# Reading mutations in a minibinder against a MerR family regulator

The target is a MerR family transcriptional regulator from Actinomycetes.

Target sequence: MTDDLSIGQVARRTGLSVHTLRLYERAGLLAGEVRRDRAGRRVYSAWDVEWLMNCVKFRATGMPLTTISRLAQLVREGSGNEAERLELLRDHRRHVTEQLARLHDCLDLVDTKVASYERHLATGATGDPWQQEPPPAPERPGRQVG

Starting minibinder: GMSLEEEFEEAKGDPEALDKLLDKILKMLSSGEAIKLIEEYIKEGIQDFEAVVAYIVKYLEENQ

Predicted starting complex, target first:
């Protein structure tokens, strides 16, 4: 069983386009050496696909490409720099944790509004549940009728 | 010699010619420039192959 994959197979597995993968290579975002077959075509391993899938997830959660490039460089350099890799990952974990907290706050608001509308519909209430202000105090002159 | 913009205009509509032009222009970029370009064209929502090549050519003409 061979682990070798073409650039087209990698694109299909990762959801990245072929031209994006070529740019990734130029940008230093691959953590392994790009091998070539006898015809000069790029070949990838299953490990390269797993790395790229991690990159897709890191980008989806806001990791800068410069950080991904640094991680890739550290991996290519081999063992001995694991503390630096850890610090980059800790920084990103902090960022993702902040994102989760913001989403939880948004969900709390949505839950509150859902409950308000459920109550409104169940009781046949009138008015707009989105408006939270108290009824306006009567005010003079109030409205002028033209 | 033909400028990169002229090479792009001749390659438009021809995926094989665009692919060869992409190979050429990628070799003209540093890794830092490639990172910058990926971030910029994704932020701008550019996804079409021909449009990505056009974007890189424009960058190189302006910075070379």
């Amino acid at each position: 069983m061979t682990d070798d994959l073409s650039i087209g197979q990698v694109a299909r597995r990762t959801g990245l386009s072929v031209h994006t993968l070529r740019l990734y290579e130029r940008a230093g975002l691959l953590a392994g050496e790009v091998r070539r077959d006898r015809a000069g075509r790029r070949v990838y391993s299953a490990w390269d696909v797993e790395w790229l899938m991690n990159c897709v997830k890191f980008r989806a959660t806001g990791m800068p490409l410069t950080t991904i490039s640094r991680l890739a460089q550290l991996v290519r350099e081999g063992s001995g720099n694991e503390a630096e890799r850890l610090e980059l990952l800790r920084d990103h974990r902090r960022h993702v944790t902040e994102q989760l907290a913001r989403l939880h706050d948004c969900l709390d608001l949505v839950d509150t509004k859902v409950a308000s509308y459920e109550r409104h519909l169940a009781t046949g209430a009138t008015g707009d549940p989105w408006q939270q202000e108290p009824p306006p105090a009567p005010e003079r002159p109030g409205r002028q009728v033209g | 010699g033909m400028s990169l913009e002229e090479e792009f205009e001749e390659a438009k509509g021809d995926p094989e010619a665009l692919d060869k032009l992409l190979d050429k222009i990628l070799k003209m970029l540093s890794s830092g420039e490639a990172i910058k370009l990926i971030e910029e064209y994704i932020k701008e929502g550019i996804q079409d192959f021909e449009a990505v090549v056009a974007y890189i050519v424009k960058y190189l003409e302006e910075n070379q």

All structures here are computed rather than measured, so every effect on binding is a prediction.

## 1. Ala34→Glu

Is there any binding benefit from Ala34→Glu in the binder? None: it is a predicted liability against the starting design, which is our reference until a variant outranks it.

Ala34, in the binder's third helix, rests against the target's Arg26 and Ala27. With glutamate there, the binder cannot be placed reliably on the target. An acid near an arginine may sound attractive, but this spot probably lacks room for a long, charged side chain.

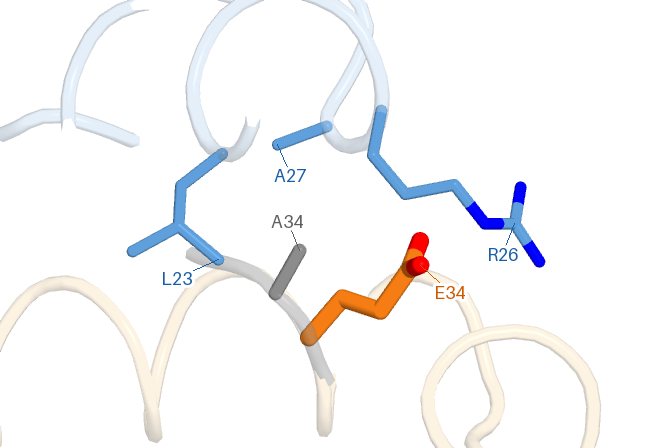
Ala34→Glu beside target Leu23, Arg26 and Ala27, with the old side chain gray, the new one orange and target residues blue. Each close-up shows one of several predicted models, with close polar atoms joined by dashes; the text goes by what most predictions agree on, which may be fewer bonds.

## 2. Val52→Ile

Does Val52→Ile improve complementarity with the target? No, predicted binding is about the same, and the reference stands.

Val52, in the fourth helix, touches the target's His19. Isoleucine is a carbon larger, yet keeps no consistent contact with the target. Since little changes, the valine's contact may contribute only modestly.

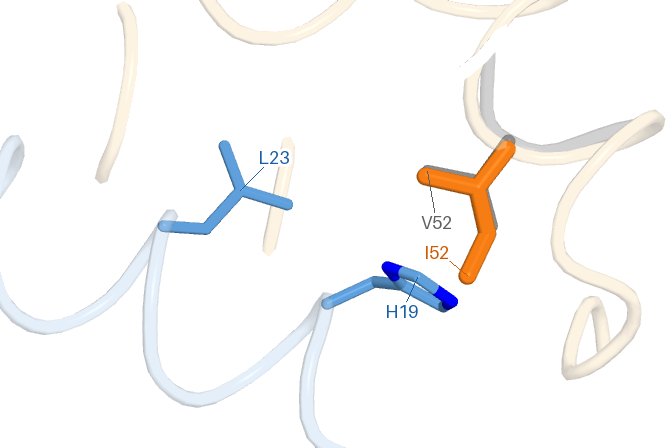
Val52→Ile with target His19 and Leu23.

## 3. Glu39→Arg

What does Glu39→Arg do to binding strength? Computed binding is essentially unaffected, so glutamate stays.

Glu39, in the third helix, lies against target Leu65, which arginine only grazes. Elsewhere, binder Tyr41 loses its hydrogen bond to target Thr20, and both it and binder Ile56 lose contact with target Leu23. Neither those interactions nor the negative charge at position 39 seems essential.

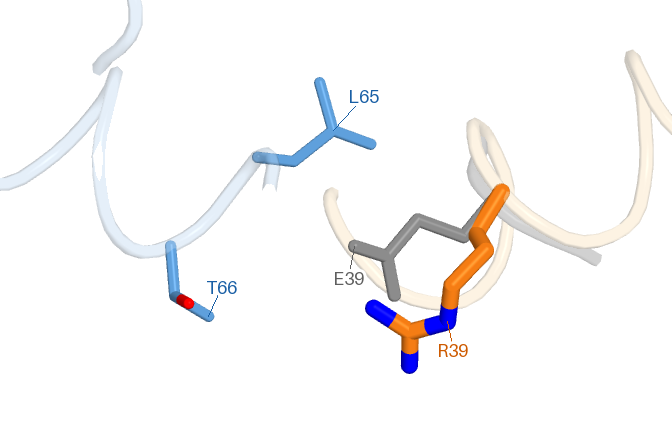
Glu39→Arg near target Leu65 and Thr66.

## 4. Ile35→Val

Should we prioritize Ile35→Val when choosing binders to make? No, move it down the list; predicted binding falls.

Ile35 reaches from the third helix to the target's Ala27 and Leu65. Valine keeps the branched, nonpolar character but is a carbon smaller, and this variant has no dependable bound arrangement. Isoleucine's extra reach may be needed to fill the space between those target residues.

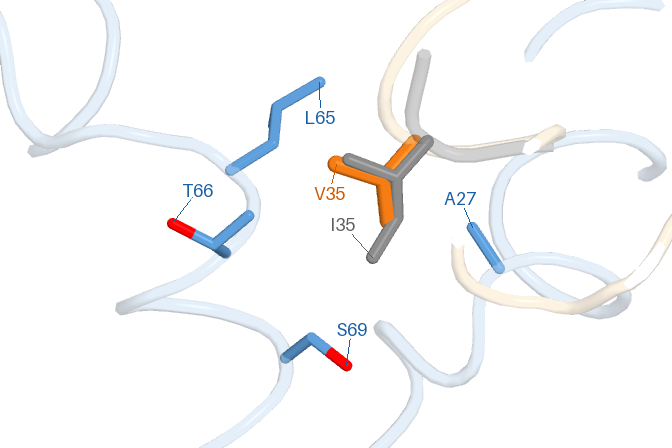
Ile35→Val among target Ala27, Leu65, Thr66 and Ser69.

## 5. Phe49→Trp

Does binding gain anything from Phe49→Trp? No benefit and no harm are predicted, and the reference is unchanged.

Both aromatic side chains lean on target His19 from the fourth helix, and the larger ring finds no new partner. The binder also gives up Tyr41's hydrogen bond to target Thr20 and Ile56's contact with target Leu23, again without an evident net cost.

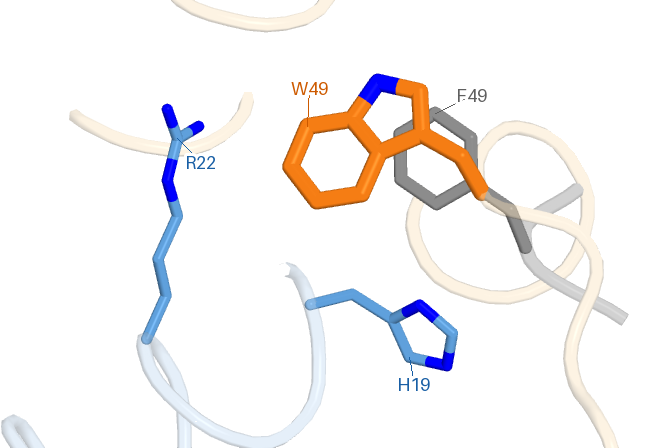
Phe49→Trp beside target His19 and Arg22.

## 6. Ala34→Phe

Does Ala34→Phe make the two surfaces fit better? No, modelled binding worsens, and alanine stays.

Where alanine's methyl group tucks against target Arg26 and Ala27, phenylalanine brings a whole ring, and the binder's position becomes uncertain. A charged replacement and a nonpolar one have now both fared poorly, suggesting that size is the shared problem.

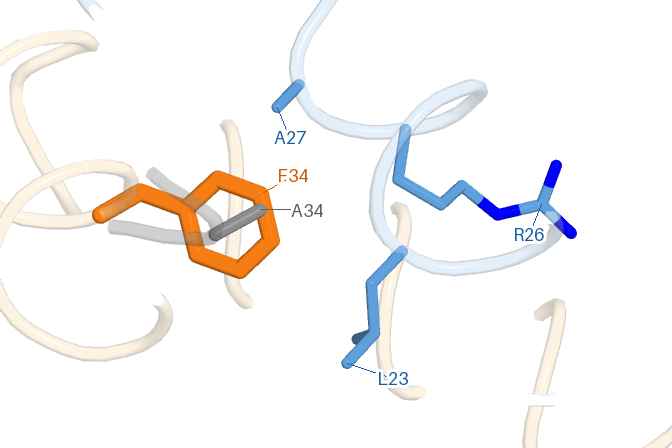
Ala34→Phe with target Leu23, Arg26 and Ala27.

## 7. Ile35→Asp

How does Ile35→Asp affect binding strength? It is predicted to decrease, so the reference keeps isoleucine.

No trustworthy complex emerges to show where aspartate would sit. It is shorter than isoleucine, and its charge would be costly to bury against the target's nonpolar Ala27 and Leu65. Together with the valine result, this suggests a need for enough hydrophobic bulk.

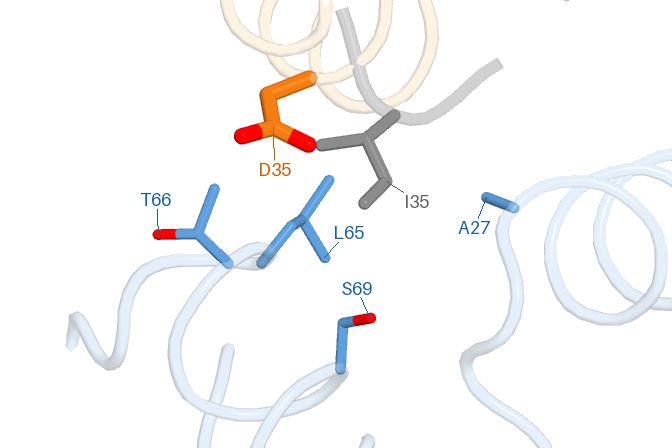
Ile35→Asp among target Ala27, Leu65, Thr66 and Ser69.

## 8. Asp23→Tyr/Ile56→Val

Does Asp23→Tyr/Ile56→Val deserve priority? No, binding is expected to fall, and neither mutation is kept.

In the reference, Asp23 in the binder's second helix forms a salt bridge with target Arg22, while Ile56 in the fourth touches target Leu23. How the variant sits on the target is unresolved. Losing the charge pair is a plausible cause, but we cannot separate the effects of two mutations made together.

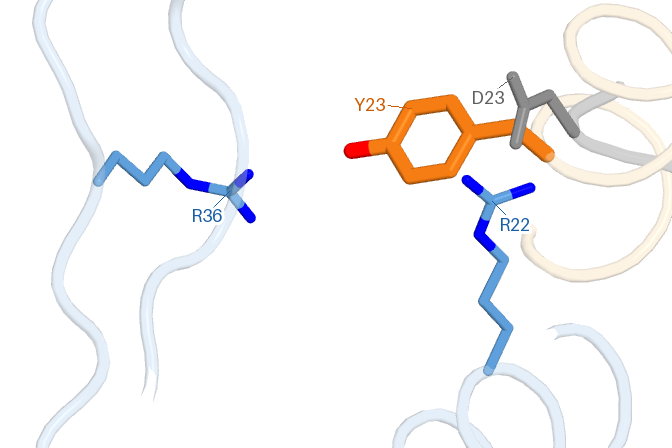
Asp23→Tyr near target Arg22 and Arg36.

## 9. Leu22→Tyr

Is there any binding benefit from Leu22→Tyr? Yes, a large predicted benefit, and this variant becomes the reference.

Leu22, in the binder's second helix, nestles against target His19 and Arg22. Tyrosine preserves that packing and adds a hydrogen bond to the backbone of His19. The gain plausibly comes from combining a broad ring with a hydroxyl that reaches a polar partner. Meanwhile, target Leu23 gains contact with binder Ala34 and loses it with binder Ile56.

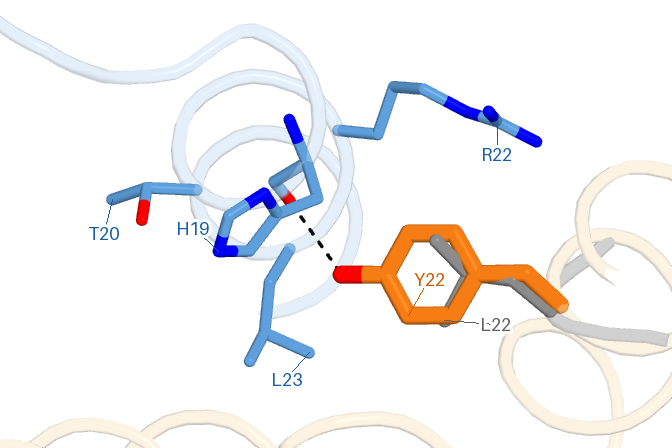
Leu22→Tyr with target His19, Thr20, Arg22 and Leu23.

## 10. Ile38→Phe

Does Ile38→Phe improve complementarity at the interface? No, predicted binding worsens sharply, and isoleucine stays.

Ile38, in the third helix, sits in a hydrophobic patch formed by target Leu23, Tyr24 and Leu65. Phenylalanine touches all of these and Thr20 besides. However, binder Leu26 and Ala34 come away from target Leu23, and binder Tyr41 loses its hydrogen bond to target Thr20. The ring may act as a wedge, gaining contact at its neighbours' expense.

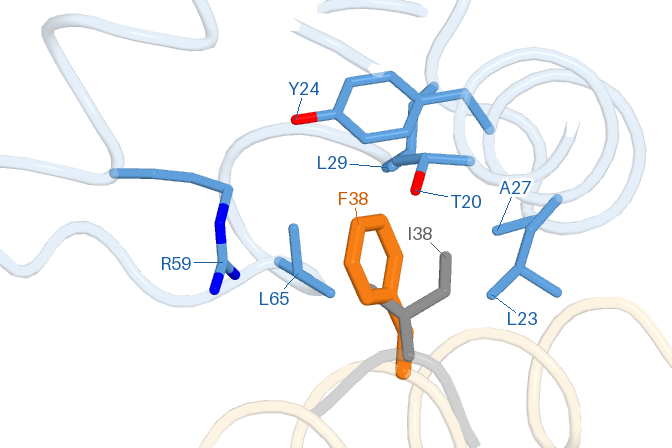
Ile38→Phe among target Thr20, Leu23, Tyr24, Ala27, Leu29, Arg59 and Leu65.

## 11. Glu39→Trp

What is the impact of Glu39→Trp? Computed binding strength drops steeply, so the reference holds.

Tryptophan only brushes target Leu65, where glutamate lies snugly, and binder Ala34 loses contact with target Leu23. Recall that arginine also makes little contact with Leu65 but carries no penalty, so that loss alone is a poor explanation. The bulky, rigid indole may be harder to accommodate than a flexible chain.

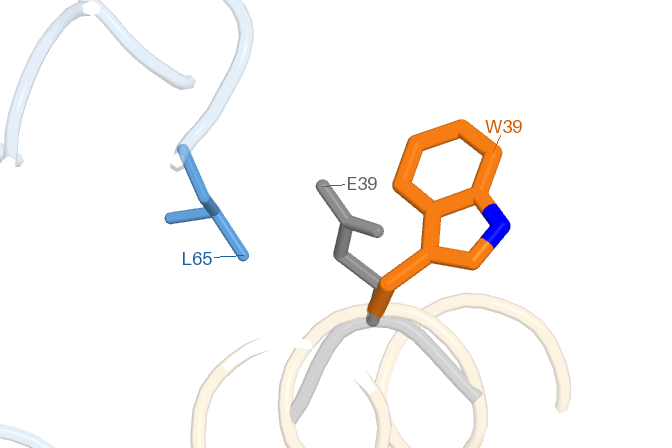
Glu39→Trp beside target Leu65.

## 12. Ile42→Glu

Should Ile42→Glu be high on our list to make? Yes, predicted binding rises, and Glu42 joins Tyr22 in the new reference.

Ile42, in the third helix, scarcely reaches target Arg59. Glutamate forms a salt bridge with it, giving a positive group a complementary partner. That pairing probably explains the gain, which comes even though binder Ala34 loses its contact with target Leu23.

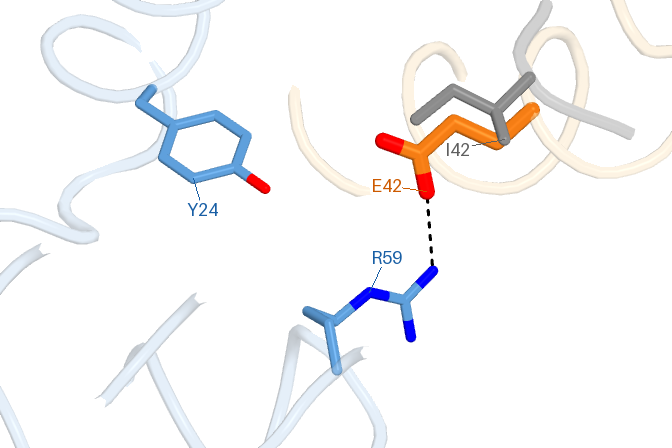
Ile42→Glu with target Tyr24 and Arg59.

## 13. Leu26→Tyr/Phe49→Ala

Does Leu26→Tyr/Phe49→Ala offer any binding benefit? None: the pair is a severe predicted liability and is set aside.

Binder Leu26, in the second helix, fits against target Arg22 and Leu23 and makes a backbone hydrogen bond to target Arg26. Tyrosine keeps that bond but packs against Arg26 instead. Binder Ala49 still touches target His19, though it has far less surface to offer, and binder Ile56 regains contact with target Leu23. The shifted packing, the missing phenyl ring or both could be responsible.

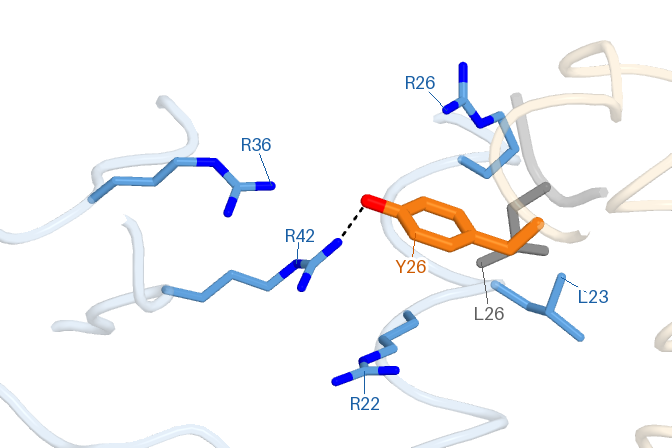
Leu26→Tyr with target Arg22, Leu23, Arg26, Arg36 and Arg42.

## 14. Asp19→Glu/Asp23→Ile

Is Asp19→Glu/Asp23→Ile a better match for the target? No, modelled binding weakens, and both aspartates remain.

Each aspartate reaches from the binder's second helix to form a salt bridge with target Arg22. Glu19 keeps its bridge and adds a hydrogen bond to target His19, while Ile23 merely rests against the arginine. Both variants that remove Asp23 rank lower, hinting that its charge matters, although neither changes it alone.

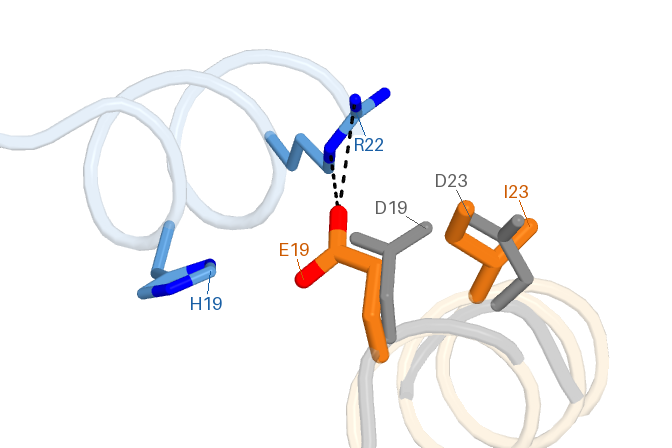
Asp19→Glu/Asp23→Ile beside target His19 and Arg22.

## 15. Glu39→Trp

With Glu42 now in the binder, how does Glu39→Trp affect binding strength? Predicted strength decreases, and the mutation is again left out.

In this reference, Glu39 both lies against target Leu65 and hydrogen bonds to its backbone. Tryptophan loses the bond and makes only glancing contact. A penalty in both backgrounds supports the inference that this position suits a flexible polar chain better than a large ring.

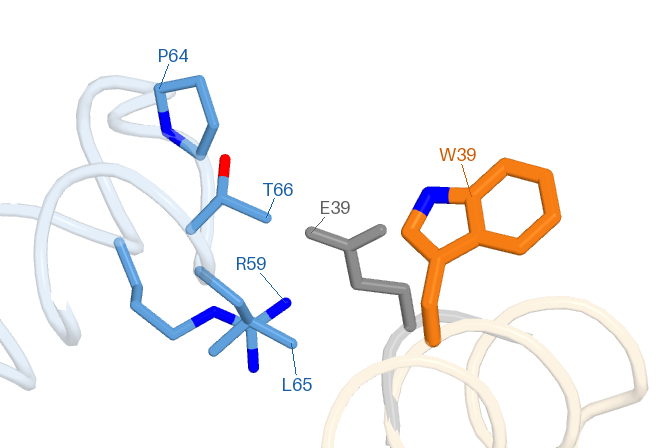
Glu39→Trp near target Arg59, Pro64, Leu65 and Thr66.

## 16. Ala34→Val

Should we favor Ala34→Val when picking binders to make? No, expected binding falls, so alanine is retained.

Valine keeps alanine's contacts with target Arg26 and Ala27 and also reaches target Leu23, as does binder Tyr22. Binder Glu39 gains a salt bridge to target Arg59, while binder Leu26 parts from target Arg22. These mostly added contacts do not explain the decline, though crowding would fit all three replacements at position 34.

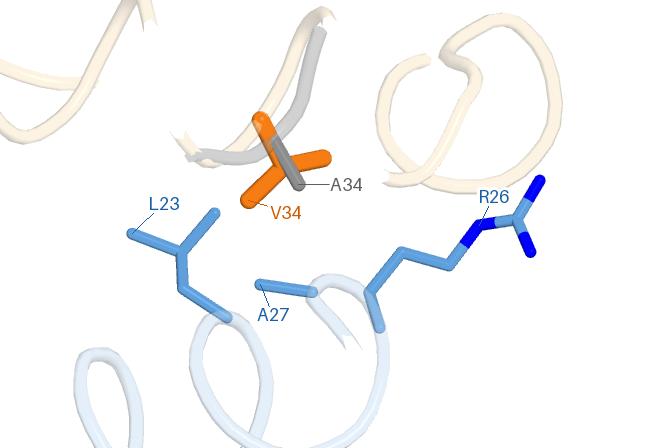
Ala34→Val with target Leu23, Arg26 and Ala27.

## 17. Tyr22→Lys

Is anything gained from Tyr22→Lys? Nothing: it is a major predicted liability for binding, and tyrosine stays.

Lysine gives up both the packing against target His19 and the hydrogen bond to its backbone. It still touches target Arg22, but now puts positive charge beside positive charge. Repulsion probably compounds the loss of tyrosine's interactions.

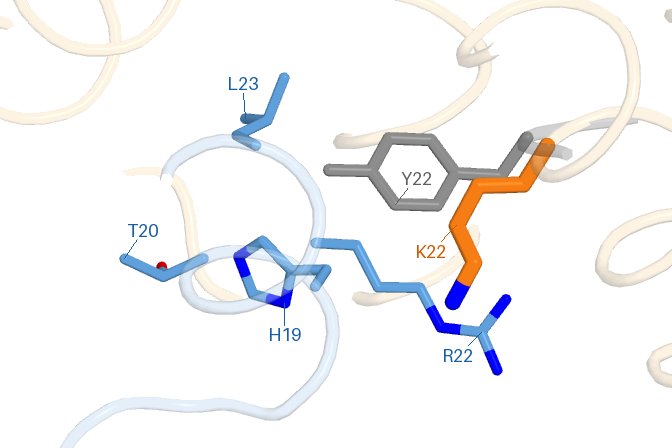
Tyr22→Lys among target His19, Thr20, Arg22 and Leu23.

## 18. Ser31→Pro/Tyr41→Met

Does Ser31→Pro/Tyr41→Met improve complementarity with the target? Yes, predicted binding improves, and both mutations enter the reference.

Both lie in the third helix. Pro31 touches target Ala27 just as serine does, while Met41 only skims target Leu23, against which tyrosine packs. Binder Gln47, in a loop, gains a backbone hydrogen bond to target His19. Proline may steady the start of the helix, or methionine may let the loop settle closer, but neither can be credited separately.

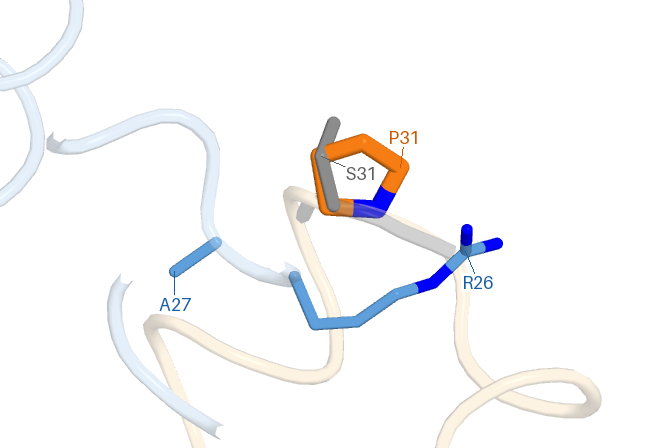
Ser31→Pro beside target Arg26 and Ala27.

## What does this target want from a binder?

The best design overall carries Leu22→Tyr/Ser31→Pro/Tyr41→Met/Ile42→Glu. Its predicted binding is far better than the starting design's, and its interface is modelled with confidence.

Final sequence: GMSLEEEFEEAKGDPEALDKLYDKILKMLSPGEAIKLIEEMEKEGIQDFEAVVAYIVKYLEENQ

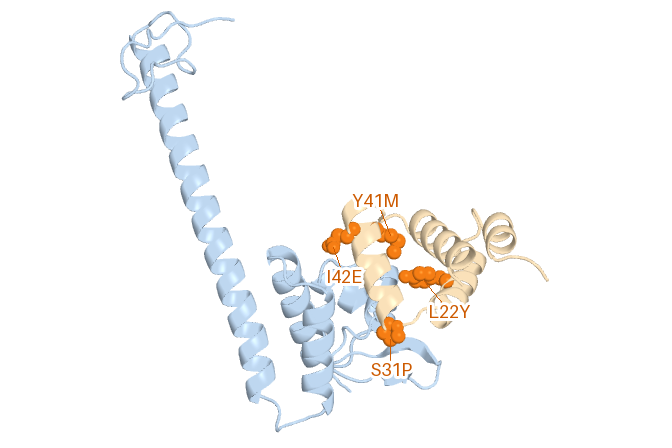
The whole final complex, with the target pale blue, the binder pale orange and side chains that differ from the start as orange spheres.

The predictions favor a closely fitted nonpolar centre against the target's Leu23, Tyr24, Ala27 and Leu65. On the binder, that means a small alanine at 34 and isoleucines at 35 and 38, with Leu26 alongside. Near target His19 and Arg22, they strongly favor tyrosine at binder position 22, which supplies both packing and a hydrogen bond. Either phenylalanine or tryptophan serves at 49, and valine or isoleucine at 52.

Around that centre, they favor acids facing the target's arginines: binder Asp19 and Asp23 at target Arg22, and binder Glu42 at target Arg59. Backbone hydrogen bonds link binder Leu26 and Leu29 to target Arg26, and binder Gln47 to target His19. The binder's Pro31 and Met41 are supported only as a pair.

The predictions argue against enlarging binder position 34, shortening 35 or making it acidic, and placing phenylalanine at 38, tryptophan at 39 or lysine at 22. Replacing Asp23, or enlarging Leu26 while shrinking Phe49, also looks unfavorable, though that evidence comes from paired mutations. Across these variants, matching size and charge to the target is a better guide to predicted binding than simply adding contacts.